The target was arsenate reductase, an enzyme that reduces arsenate to arsenite. The binding site comprised a helical stretch from its E44 to T53, its N-terminal segment, the strand and loop from V100 to G104, and a patch around D116. The binder was a nanobody, numbered sequentially along the chain rather than by an antibody scheme. All structures and binding effects described here were computed, not measured.

Target sequence: MTDFPVTIFHNPKCGTSRNTLAIIEAAGYAPTVVEYLKTGWTLEQLKDLAARTGVGARGLLRVKGTPAEELGLTDPAIADDAILAAMVEHPILVERPIVVTPKGAVLARPKERVLDVLDRQPPADAS

Starting nanobody: DVQLVESGGGLVQAGGSLRVSCAASGRTSSIADMGWFRQAPGKEREFVAAIIWYTLITYYADSVKGRFTISRDSAKNTVYLQMNSLKPEDTAVYYCAARGYGILRSVYKAEEYDYWGQGTQVTVSS

The two are predicted to dock like this:
């Protein structure tokens, strides 16, 4: 009766991101895939996702494989706004994947967290 | 507090179009999502459409998908519902709703919305 759109903020070079997408597709969805490294982020998007996922700006910060430490973002004293501003400048700083559905938003790390925001599950043998 | 005021309702022929709007005022920076619900006489209020304020992701009830479009104007803190290809069964009072942030709160459920307008009547004649 009601549409159930699934949006995934995706990095195709990331195993967790690919595996989360596979779970979504195995559950029977045709998700909207946003390759955020190509489209970038706005500050407003990042504030929204930090709040909606419940992990905050620091919880969205990707450290390994990014310039996060070089940019001073791992300092516990740095303000959330500085982290978010750096993510606008350097989209790679945002952890992935982020999945948004009518049920809410999740940072799907581990990939199984995506099931919290879906209204269907993949078949039992789709692990 | 957030206050919501709907406008733009009216009488329209089947097959016609109408745009309703919802102006938000007060502490509008606290708004995470806005949506439209409708209620026909003798029925429960039902979900029509919702928009995530900052990502612009939209959701629609199956009965209106392809015919209705929700959008927003951040400069005016206003949400619009463009209703095309109207049918007599679309006749209802249309309510604007808004909510703040919450974890795993469904956009479809009226009880998850914190602020409500007083409604605007839409009547579709055959």
């Amino acid at each position: 009766m009601t549409d159930f759109p699934v949006t995934i903020f995706h990095n195709p070079k990331c195993g967790t991101s690919r595996n989360t997408l596979a779970i979504i597709e195995a559950a029977g969805y045709a998700p909207t895939v946003v390759e955020y490294l190509k489209t970038g982020w706005t500050l407003e998007q990042l504030k929204d996702l930090a709040a909606r996922t419940g992990v905050g700006a620091r919880g969205l910060l990707r450290v390994k494989g990014t310039p996060a430490e070089e940019l001073g973002l791992t300092d516990p004293a740095i303000a959330d706004d500085a982290i978010l501003a750096a993510m606008v400048e350097h989209p790679i700083l945002v952890e992935r994947p982020i999945v948004v559905t009518p049920k809410g938003a999740v940072l799907a790390r581990p990939k199984e967290r995506v099931l919290d925001v879906l209204d269907r599950q993949p078949p039992a043998d789709a692990s | 507090d957030v206050q919501l005021v709907e406008s733009g309702g009216g009488l329209v022929q089947a097959g016609g179009s109408l745009r309703v709007s919802c102006a938000a005022s007060g502490r509008t920076s606290s708004i995470a999502d806005m949506g439209w619900f409708r209620q026909a006489p003798g029925k429960e209020r039902e979900f029509v459409a919702a928009i995530i304020w900052y990502t612009l992701i939209t959701y629609y009830a199956d009965s209106v998908k392809g015919r209705f479009t929700i959008s927003r104007d951040s400069a005016k803190n206003t949400v619009y519902l463009q209703m095309n290809s109207l049918k007599p069964e679309d006749t209802a009072v249309y309510y604007c709703a808004a909510r703040g942030y919450g974890i795993l709160r469904s956009v479809y459920k009226a009880e998850e919305y914190d602020y409500w307008g007083q409604g605007t009547q839409v009547t579709v004649s055959s």

Each mutant was compared with the parent sequence, meaning the best design up to that point. All mutations were in the nanobody.

## Mutant 1: I52L

I52L, in CDR2, improved the modelled interface and was carried forward. Both isoleucine and leucine lay against target R52, so the contacts did not explain the gain, although leucine's shape may have fitted the arginine better.

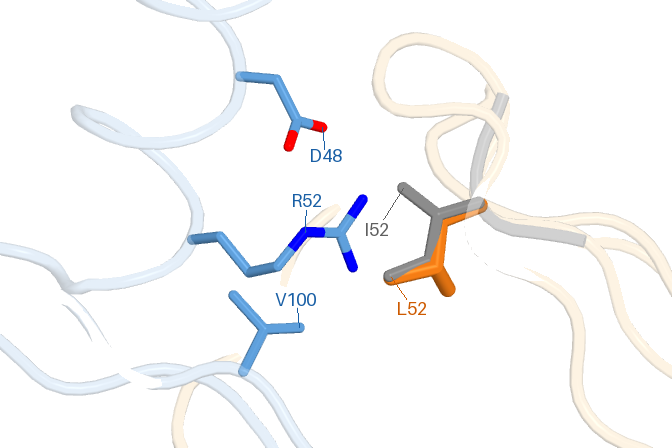
I52L with target D48, R52 and V100, showing the old side chain in gray, the new one in orange and target residues in blue. In every panel, a dashed line is a polar contact in that particular model; some don't hold up in repeat predictions, and the text doesn't count them.

## Mutant 2: G102F

G102F, in CDR3, gave a predicted loss. Glycine had only grazed target R52, and phenylalanine found no consistent partner, although the nanobody's I103 gained contact with target G54. The loop may have depended on glycine's flexibility.

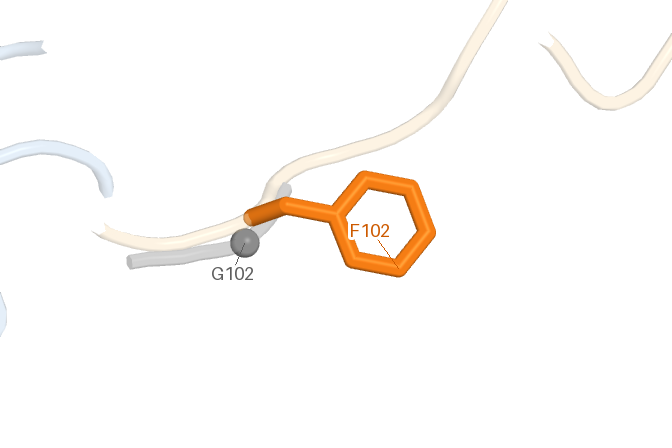
G102F, with no target residue near enough to be drawn.

## Mutant 3: L52Y

L52Y came out level in the prediction, and leucine was retained. Tyrosine kept the contact with target R52, reached V100 and hydrogen-bonded to the backbone of T101 and G104. Small contacts were gained elsewhere, while the nanobody's I57 lost target T7. The richer contact pattern brought no net advantage.

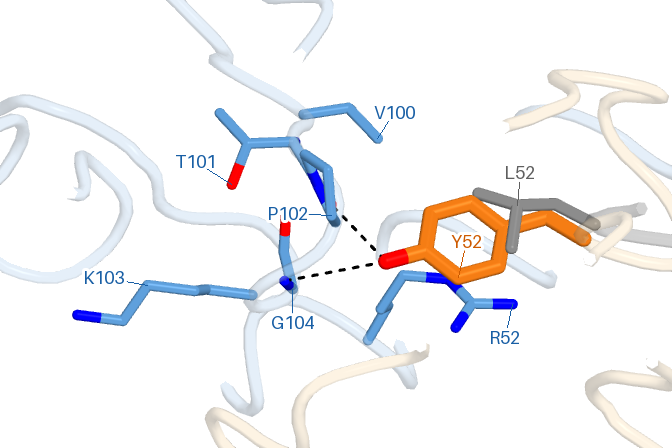
L52Y with target R52, V100, T101, P102, K103 and G104.

## Mutant 4: V107R

The CDR3 mutation V107R made a much poorer predicted binder. Valine had rested on target P102, with a hydrogen bond between their backbones. The mutant could not be placed reliably on the target, suggesting that a long, charged side chain disrupted this close pairing.

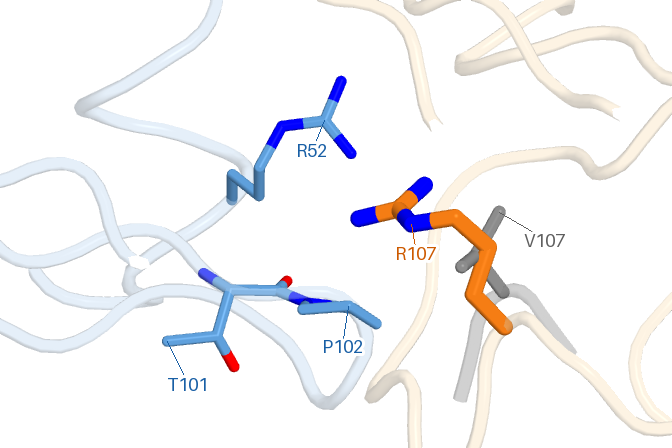
V107R laid onto the parent's pose, with target R52, T101 and P102.

## Mutant 5: D33Y

With D33Y in CDR1, the nanobody was far less likely to bind, by the model. Aspartate had formed a salt bridge with target R52, whereas the mutant had no dependable binding position. Loss of the charge, added bulk or both could have been responsible.

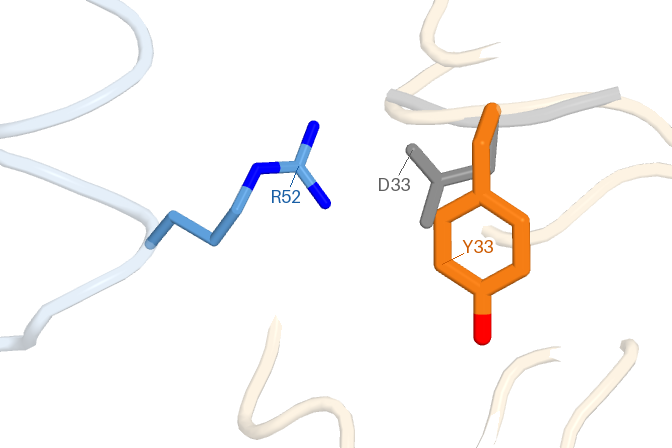
D33Y laid onto the parent's pose, with target R52.

## Mutant 6: L104R

L104R, in CDR3, caused a large predicted loss. Leucine had lightly brushed target K103, G104, D116 and V117. Arginine formed a salt bridge with target D116 but also approached R113, and repulsion from that like charge may have outweighed the new pairing.

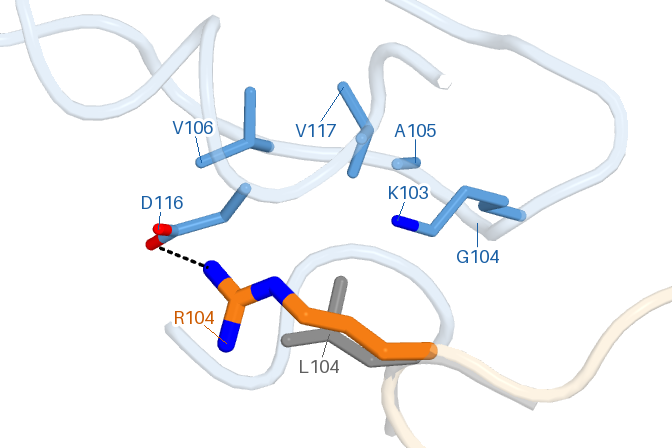
L104R with target K103, G104, A105, V106, D116 and V117.

## Mutant 7: R105Y

R105Y, also in CDR3, came out behind in the prediction. Tyrosine preserved arginine's backbone hydrogen bond with target K103, added a hydrogen bond to target R52 and lay against R52, K103 and G104. These contacts offered no clear reason for the decline.

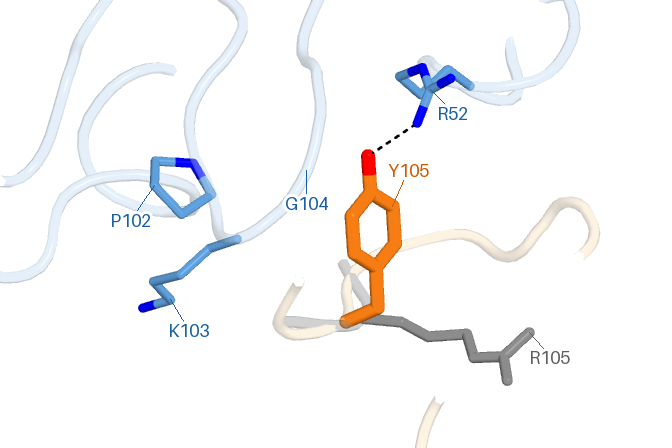
R105Y with target R52, P102, K103 and G104.

## Mutant 8: S106W

S106W, in CDR3, produced a predicted gain and joined I52L in the parent sequence. Serine had scarcely reached target P102 and K103, whereas tryptophan settled against F4, K103 and D119, probably covering surface that serine had left exposed. The nanobody's D62 also gained a backbone hydrogen bond with target M1, and its Y108 met target T2.

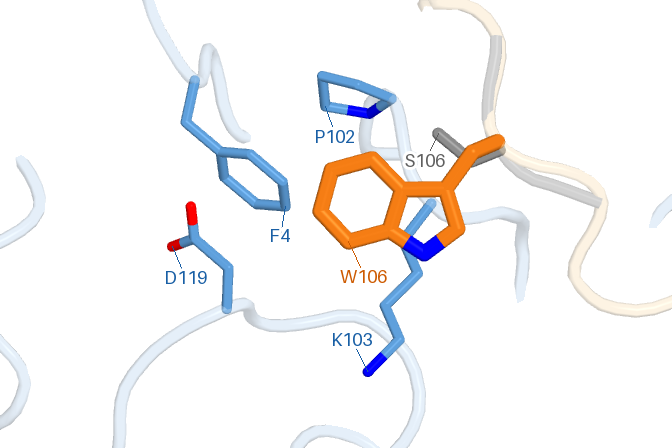
S106W with target F4, P102, K103 and D119.

## Mutant 9: T55L

The modelled interface improved greatly with T55L in CDR2, and the mutation was kept. Threonine had contacted target L49. Leucine extended this to Q45, D48 and V100, bridging the target's helix and strand. Replacing a short polar side chain with a longer nonpolar one probably buried L49 and V100 more effectively.

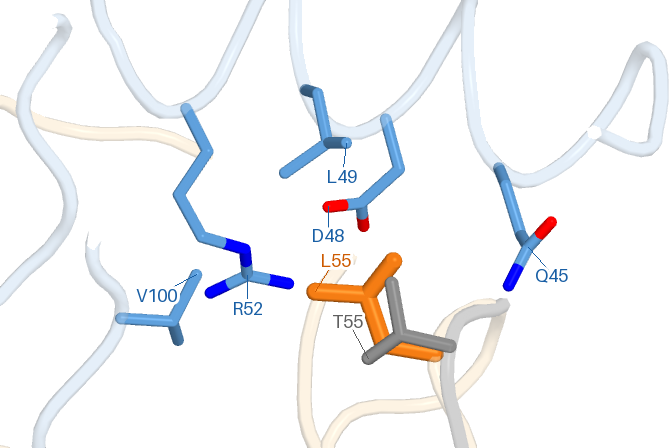
T55L with target Q45, D48, L49, R52 and V100.

## Mutant 10: Y108R

Y108R, in CDR3, left the prediction essentially unchanged and was not adopted. Tyrosine had contacted target T2 and P102. Arginine kept P102 and hydrogen-bonded to the backbone of target D3. That bond may have offset the contacts lost between nanobody F47 and target T2, and between nanobody D62 and target M1.

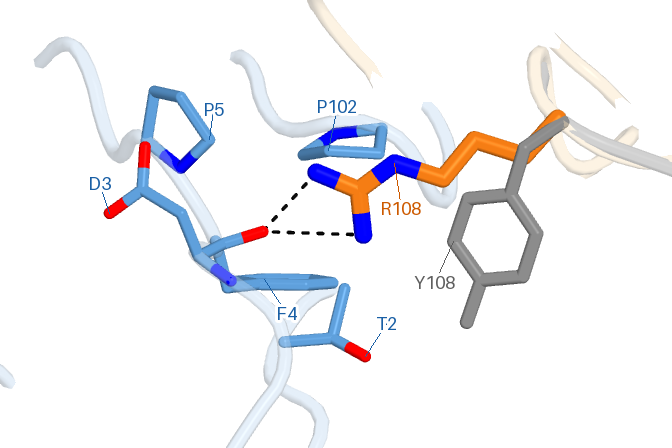
Y108R with target T2, D3, F4, P5 and P102.

## Mutant 11: I103F

I103F, in CDR3, was neither a better nor a poorer predicted binder, so isoleucine stayed. It had only skimmed target A51 through G54, and phenylalanine made equally marginal contact with target A105. The larger ring apparently found little to bury.

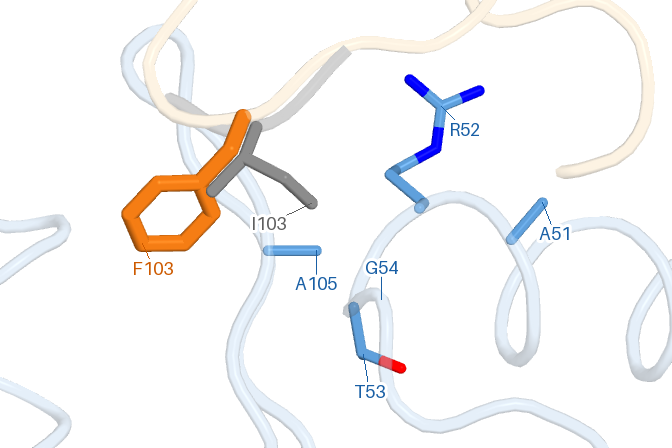
I103F with target A51, R52, T53, G54 and A105.

## Mutant 12: I103L

I103L brought no appreciable predicted change and was set aside. Like isoleucine, leucine remained at the fringe of target R52, T53 and G54. This position therefore seemed peripheral and tolerant of different hydrophobic shapes.

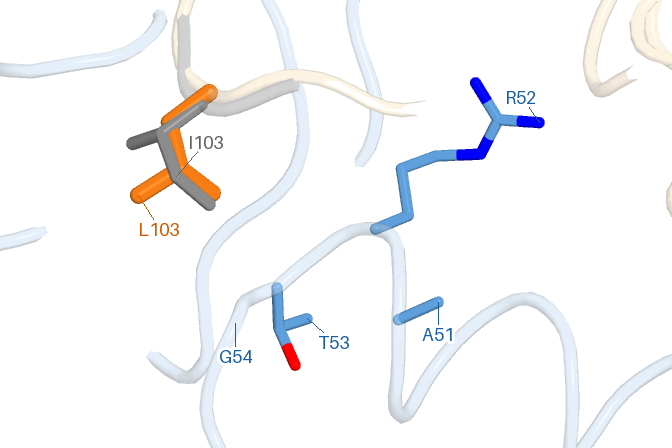
I103L with target A51, R52, T53 and G54.

## Mutant 13: L52Q

With L52Q in CDR2, the modelled interface deteriorated. Glutamine still lay against target R52, and the backbone of nanobody A32 gained a hydrogen bond to that arginine. A polar amide probably suited this spot less well than leucine or tyrosine's ring.

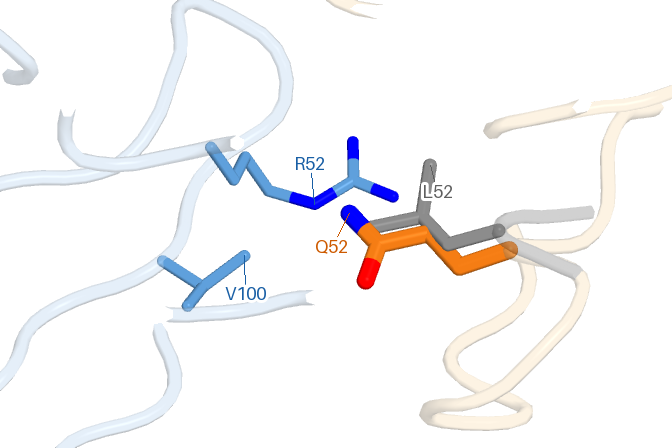
L52Q with target R52 and V100.

## Mutant 14: Y108W

Y108W fell far behind in the prediction. Tryptophan exchanged tyrosine's contacts with target T2 and P102 for a hydrogen bond to the P102 backbone. Nanobody W106 gained contact with target R52 and G104, but the D33 salt bridge to target R52 was lost, as was the contact of nanobody L55 with target V100. The broad, rigid indole may have displaced the interface in a way that flexible arginine had not.

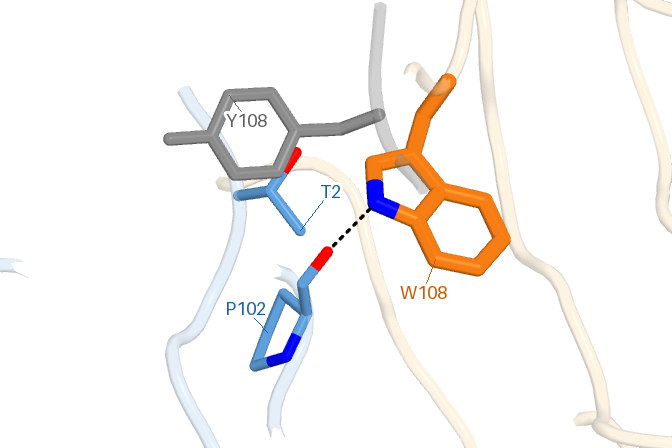
Y108W with target T2 and P102.

## Mutant 15: L52K

L52K resulted in a large predicted loss. Lysine kept leucine's contact with target R52 and reached V100, but placed a positive charge beside the arginine. Repulsion would explain why the setback was larger than with neutral glutamine.

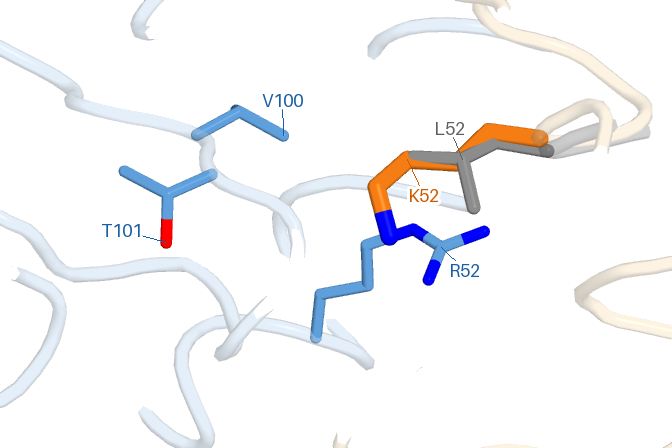
L52K with target R52, V100 and T101.

## The final design

The best design carried I52L, T55L and S106W. It was a far better predicted binder than the starting nanobody, and its interface was modelled with confidence.

Final nanobody: DVQLVESGGGLVQAGGSLRVSCAASGRTSSIADMGWFRQAPGKEREFVAAILWYLLITYYADSVKGRFTISRDSAKNTVYLQMNSLKPEDTAVYYCAARGYGILRWVYKAEEYDYWGQGTQVTVSS

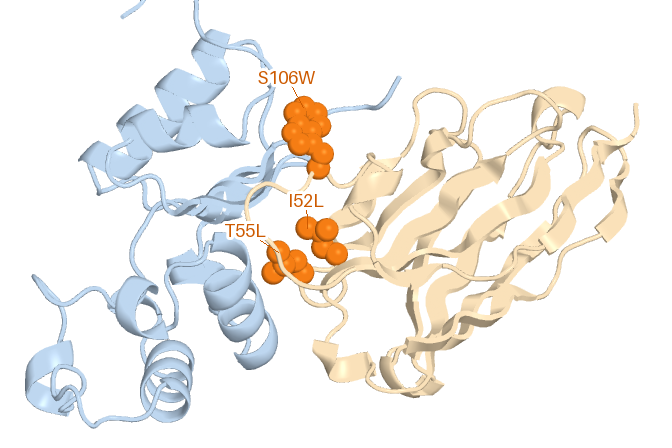
The final complex, with the target in pale blue, the nanobody in pale orange and side chains that differ from the start as orange spheres.

## What the predictions favored

Around target R52, the predictions favored an acidic partner at nanobody position 33 and leucine or tyrosine at 52. They also favored leucine at 55, spanning target L49 and V100, and tryptophan at 106, against target F4 and K103. Compact V107 suited target P102, while position 108 accepted tyrosine or arginine. Nanobody Y54 and Y101 on the target helix, I57 and Y59 along the strand, and D62 and K65 at the N-terminus also carried the interface but were not varied.

The model disfavored glutamine and especially lysine at nanobody position 52, arginine at 104 or 107, and aromatic replacements for D33, G102 and R105. Tryptophan at 108 was also costly. Overall, the predictions favored well-fitted nonpolar side chains and an intact salt bridge to target R52, while extra hydrogen bonds or salt bridges alone did not ensure a gain.